# A nanobody against a Knr4/Smi1-like protein, side chain by side chain

The starting design was a 125-residue nanobody, modelled with all three CDR loops against a bacterial Knr4/Smi1-like domain-containing protein. Nothing here was measured in a lab: the structures and the effects on binding are all computed predictions.

Target sequence: MLSSKVIEFCQGKGWWHENVPKEYEEALKKLNIDLQSDFAQFYLHADDGPTFYSRHQEIYQICWVMENTVYLEDMTVAQLTLGLPEAYIPLDSFEGEGGFFYNRQTGEVVLVELGESIELFLNGESRPEWPDFNTFLEWYFELKEEKAI

Starting nanobody: EVQLVESGGGVVQPGRSLRLSCAASGFAFKYYAMHWVRQAPGKGLEWIGNIFRGDITDYNPSLKSLVTISRDDSTNTLYLQMNSLRAEDTAIYYCARVGFGVSQSIHVLDRLDSWGKGTLVTVSS

Residues are numbered sequentially along each chain, without an antibody numbering scheme. The nanobody's CDR1 lay against the target's E97 and the stretch from L114 to E119, while CDR2 reached L80 and E119. CDR3 covered a largely nonpolar surface that included Y60, V65, L82 and F94, along with the acidic pair E73 and D74. Each mutant was made from, and compared with, the working design, meaning the best one up to that point.

## CDR1 and the middle of CDR3

Y32D replaced a CDR1 tyrosine that hydrogen-bonded to the target's E97 and rested against both E97 and L114. The modelled interface deteriorated sharply, and the mutant could not be placed reliably on the target. Aspartate probably cost the ring's packing while bringing a negative charge close to a glutamate.

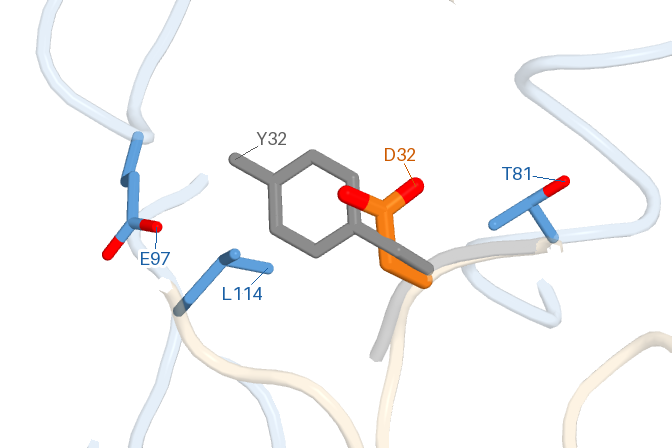
Y32D laid onto the earlier design's pose, with the old side chain in gray, the new one in orange and the target's T81, E97 and L114 in blue. Dashes in these pictures mark polar contacts in a single prediction; the text goes by what most predictions agree on, which may be fewer bonds.

In CDR3, V102I added one carbon to a valine nestled among the target's Y60, V65, T69 and Y71. Predicted binding was essentially unchanged, and valine stayed. Isoleucine traded Y71 for D74 and kept the other neighbors, suggesting room for a slightly larger side chain but little reward for it.

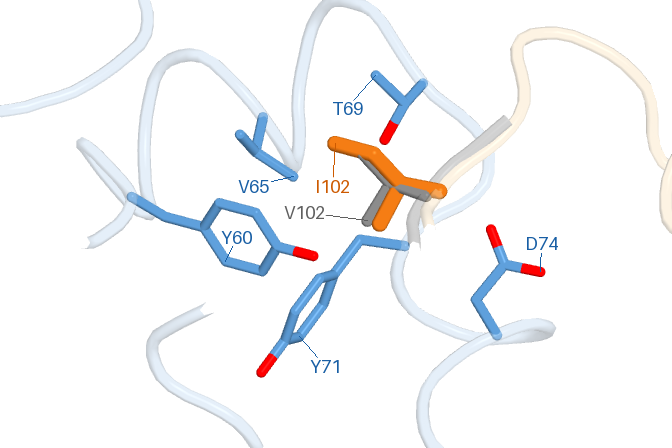
V102I among the target's Y60, V65, T69, Y71 and D74.

S105V changed a serine that only grazed the target's V70. It was predicted to impair binding and was dropped. No dependable pose emerged, so the contacts cannot explain the loss, though a branched, nonpolar residue may have disturbed the loop's shape.

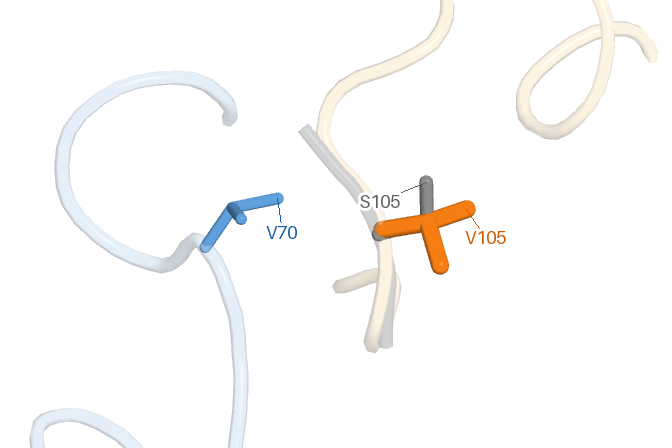
S105V beside the target's V70.

## Facing the helix at V77, L80 and T81

A33L enlarged a CDR1 alanine in faint contact with the target's T81. The modelled interface improved, and the mutation entered the working design. Leucine reached V77 as well as T81, though both only lightly. It may have filled spare space or supported the neighboring loops, since such slight contacts explain little.

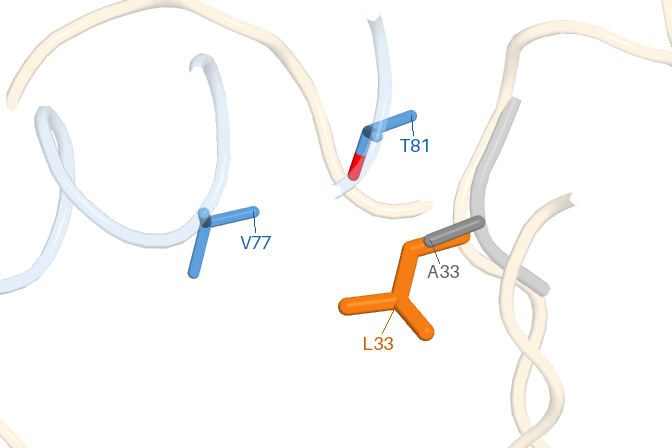
A33L near the target's V77 and T81.

In CDR2, F52I removed an aromatic ring that leaned on the target's L80. This was predicted to improve binding and was carried forward. Isoleucine settled against T81 instead, while the nanobody's F100 lost its own contact there. With no obvious net gain in contacts, one possibility is that the compact side chain fitted more easily beside the helix.

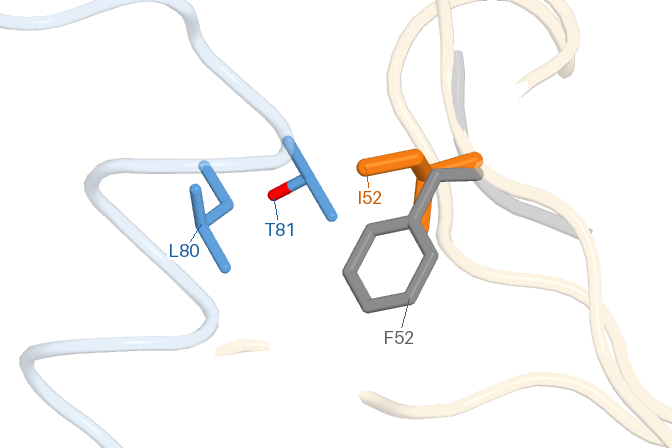
F52I next to the target's L80 and T81.

## Around E119 and D74

One mutant combined A28Y, K30H and Y31V in CDR1. A28 touched the target's L114 and made a backbone hydrogen bond to E97, and K30 by now formed a salt bridge with E119. Y31 lay across L114, I118 and E119, hydrogen-bonding to E119 and the backbone of G115. Together the mutations were predicted to impair binding severely, and none was kept.

Y28 lay against the target's E97, L114 and G115 without the backbone bond, H30 scarcely reached E119, and V31 retained only L114. In CDR3, F100 regained the target's T81, but S103 lost a hydrogen bond to D74. The loosened hold around E119 is a plausible cause, although no single mutation can be blamed.

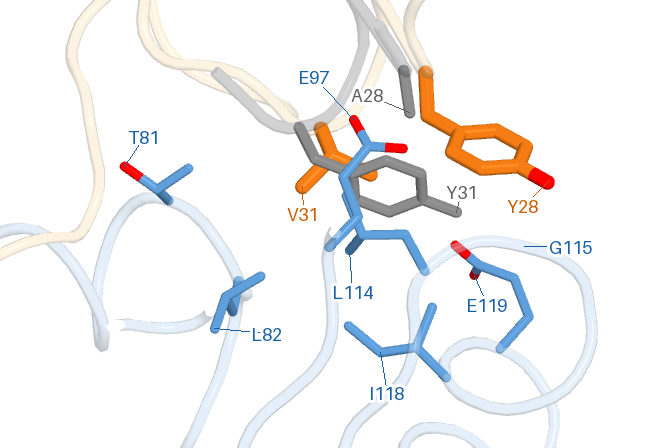
Y31V and A28Y with target residues including E97, L114, G115, I118 and E119.

R53L, V102L and H107N were also made together. R53 paired with the target's E119 and hydrogen-bonded to the backbone of L82, V102 occupied the patch by Y60, and H107 had no consistent partner. The modelled interface deteriorated greatly, so the working design stood.

L53 merely brushed the target's T81, L102 exchanged T69 for D74, and N107 remained unengaged. Again F100 recovered T81 and S103 lost a hydrogen bond to D74. The missing arginine may have mattered, or leucine's shape may have displaced CDR3.

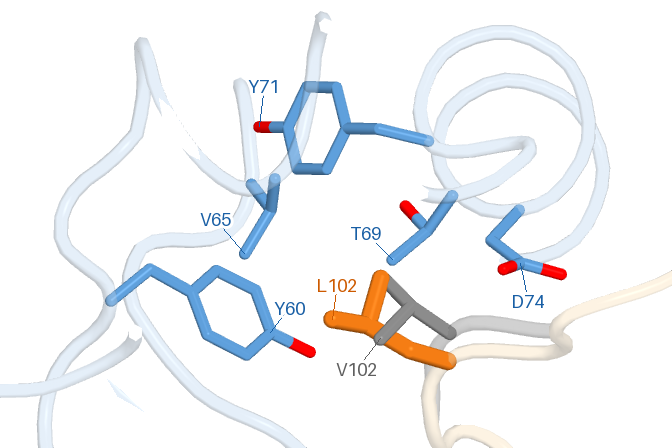
V102L surrounded by the target's Y60, V65, T69, Y71 and D74.

R111N replaced a CDR3 arginine that lay against the target's E73 and formed a salt bridge with D74. The mutation was predicted to impair binding and was discarded. Asparagine made no lasting contact, although elsewhere I52 picked up the target's L80. A short, neutral side chain probably lacked both the reach and the charge for this acidic patch.

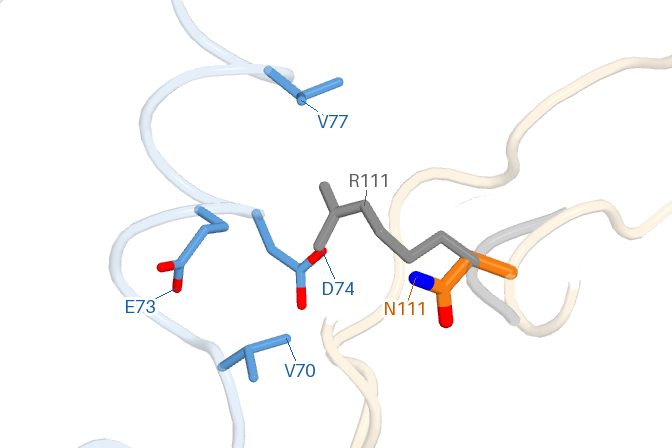
R111N opposite the target's V70, E73, D74 and V77.

V98H altered a CDR3 valine that only just reached the target's V77. The modelled interface improved, and histidine joined the working design. It pressed more fully against V77, suggesting that the ring closed a gap. Packing also appeared between the nanobody's Y31, I52 and F100 and the target's G115, L80 and T81, respectively, while R53 lost its bond to the L82 backbone.

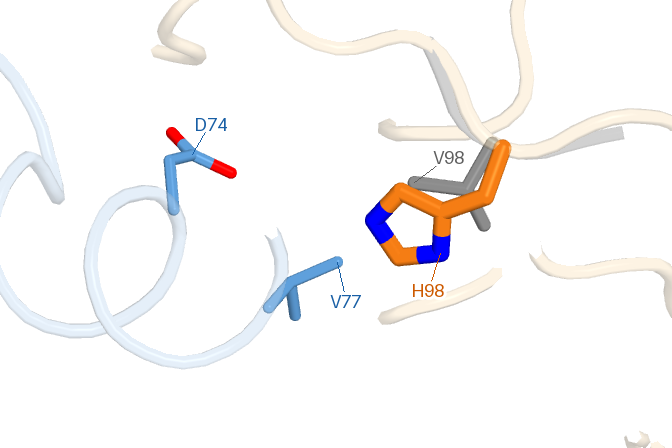
V98H alongside the target's D74 and V77.

## CDR2 and its neighboring loops

I52F, R53T and V102S changed the residues that met the target's L80, E119 and the patch around Y60, respectively. The combination was predicted to impair binding by a wide margin and was set aside.

F52 still rested on the target's L80. T53 gave up the salt bridge to sit against T81 and hydrogen-bond to its backbone. S102 bonded to Y60 and touched T69 but lost V65 and Y71, and R111 gained a salt bridge with E73. The new polar contacts apparently could not repay the lost packing and charge pairing. Phenylalanine had also been the less favored residue at position 52 when compared alone.

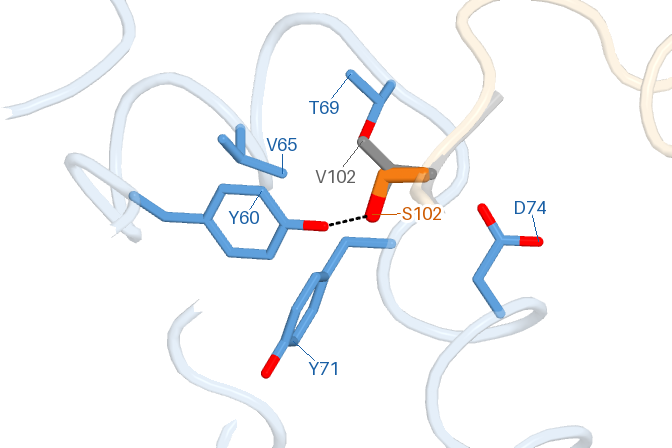
V102S with the target's Y60, V65, T69, Y71 and D74.

Y31W, R53K and I106G spanned all three loops. Y31 covered the target's L114, G115, I118 and E119 with its hydrogen bonds intact, R53 paired with E119, and I106 sat on V70. The modelled interface improved, and all three mutations were adopted.

Tryptophan lost the hydrogen bonds and the G115 contact but extended to the target's L82 and L122. K53 only skimmed T81, G106 lightly touched V70 and E73, and R111 added a salt bridge with E73. Broader nonpolar coverage by the larger ring is an attractive explanation, but tryptophan was not tested alone.

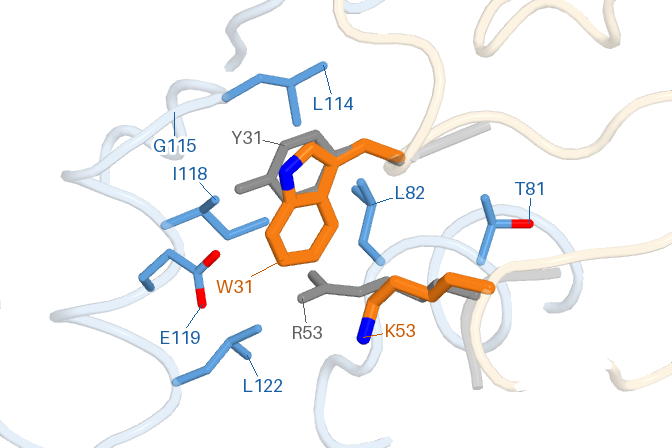
Y31W and R53K with target residues including T81, L82, L114, I118, E119 and L122.

Next came F27Y, I52V and G101E. F27 grazed the target's E97, I52 rested on L80, and G101 made glancing contact with Y60, D74 and S93. The modelled interface deteriorated, and the mutant was dropped. Y27 stayed marginal, V52 met both L80 and T81, and E101 brushed D74 and S93. These contacts show no clear loss, but replacing a flexible glycine with an acid near D74 may have been costly.

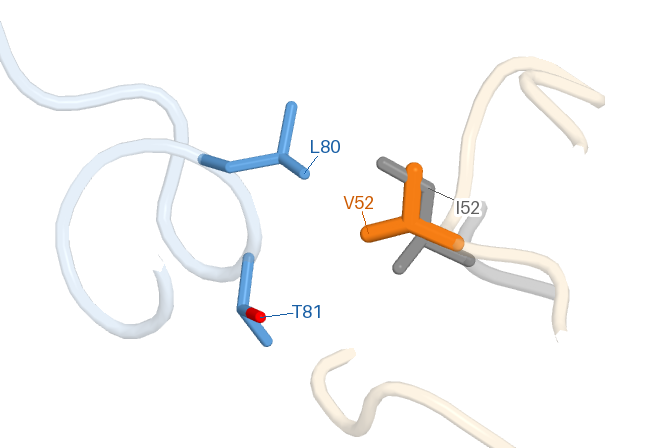
I52V beside the target's L80 and T81.

## Along CDR3 and across to CDR1

F100G removed a ring seated among the target's A78, T81, L82 and F94. It was predicted to impair binding heavily, so phenylalanine stayed. Glycine managed only a faint contact with S93, while the nanobody's V102 picked up D74. The mutation probably left a nonpolar hollow empty and may also have made CDR3 floppier.

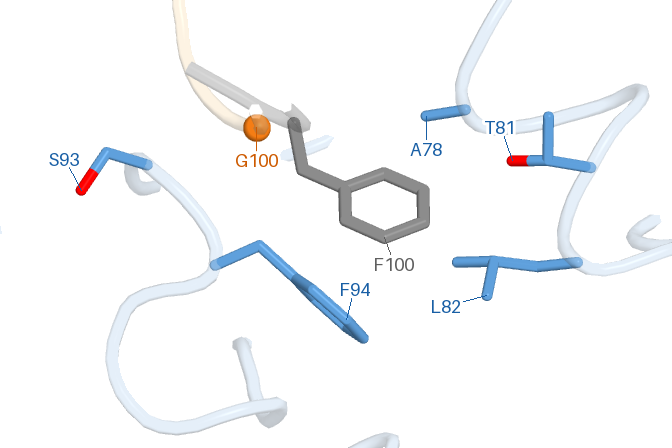
F100G with the target's A78, T81, L82, S93 and F94.

Q104S shortened a glutamine that skirted the target's N68, T69 and V70. The modelled interface held about level, and the working design kept glutamine. Serine still brushed N68 and T69, consistent with a peripheral position where neither side chain contributed much.

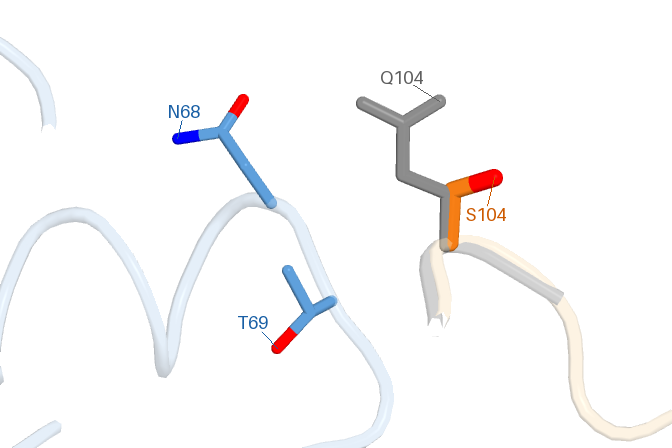
Q104S near the target's N68 and T69.

W31Y, H98R and V102I changed the tryptophan spanning the target's L82, L114, I118, E119 and L122, the histidine on V77 and the valine by Y60. This set was predicted to impair binding and was not kept.

Y31 hydrogen-bonded to the target's E119 but no longer reached L122. R98 kept V77 and formed a salt bridge with D74, and I102 again swapped Y71 for D74. Meanwhile S103 lost its backbone bond to D74, and R111 its bridge to E73. Since V102I alone had been neutral, suspicion falls on the smaller ring at position 31, or on R98 disturbing the existing bonds to the acidic patch.

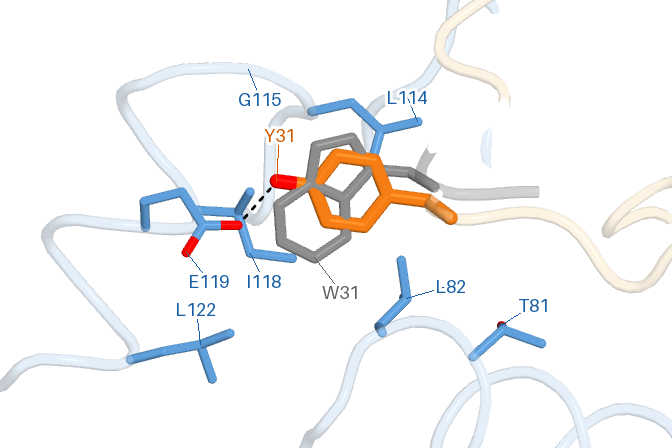
W31Y with target residues including L82, L114, I118, E119 and L122.

In CDR1, F27H, A28H and K30R were combined. F27 lightly touched the target's E97, A28 met L114 and bonded to E97 through its backbone, and K30 paired with E119. Predicted binding hardly moved, so the working design was retained. H27 remained peripheral and R30 preserved the salt bridge. H28 kept alanine's contacts and added packing and a hydrogen bond with E97, perhaps worth little because water can satisfy the same groups.

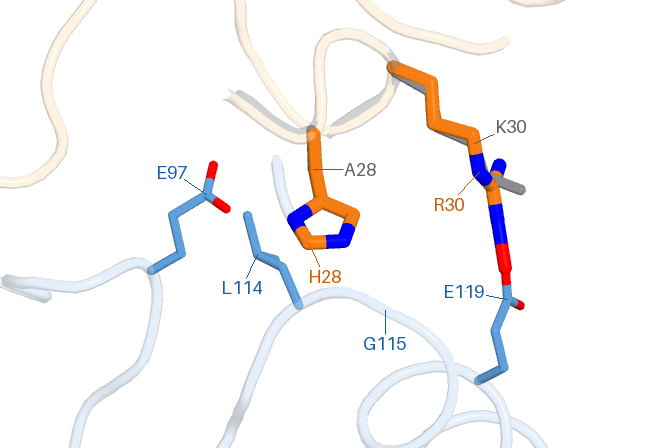
A28H and K30R with the target's E97, L114, G115 and E119.

## The interface as a whole

The best design carried Y31W, A33L, F52I, R53K, V98H and I106G. Its interface was modelled with confidence, and it was predicted to bind far better than the starting nanobody.

Final nanobody: EVQLVESGGGVVQPGRSLRLSCAASGFAFKWYLMHWVRQAPGKGLEWIGNIIKGDITDYNPSLKSLVTISRDDSTNTLYLQMNSLRAEDTAIYYCARHGFGVSQSGHVLDRLDSWGKGTLVTVSS

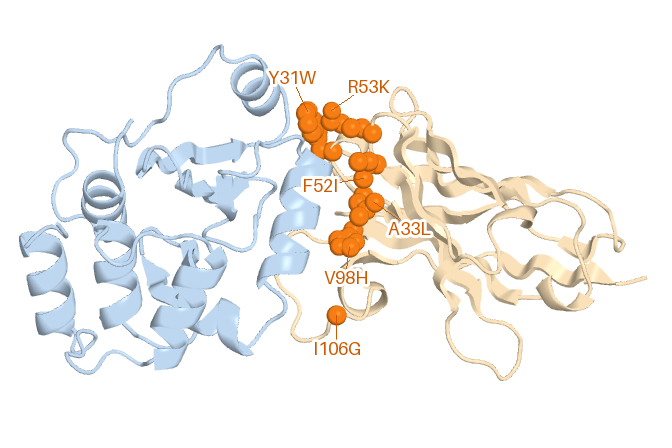
The final complex, with the target in pale blue, the nanobody in pale orange and the side chains that differ from the start as orange spheres.

Against this target, the predictions favor nonpolar packing bordered by partners for its acidic residues. Single mutations gave the clearest support to the nanobody's aromatic Y32 against E97 and L114, its bulky F100 by L82 and F94, and its long, positive R111 beside E73 and D74. Along the helix bearing V77, L80 and T81, they favor leucine at nanobody position 33, isoleucine at 52 and histidine at 98.

With less certainty, they favor a broad aromatic ring at 31, lysine or arginine at 30 facing the target's E119, and valine or isoleucine at 102, with the backbone of S103 still bonded to the target's V70 and D74.

They argue against stripping the aromatic rings at 31, 32 and 100, placing acids near the target's E97 or D74, and putting valine at 105. Extra hydrogen bonds and salt bridges did not reliably improve predicted binding, especially when existing packing was lost along the way.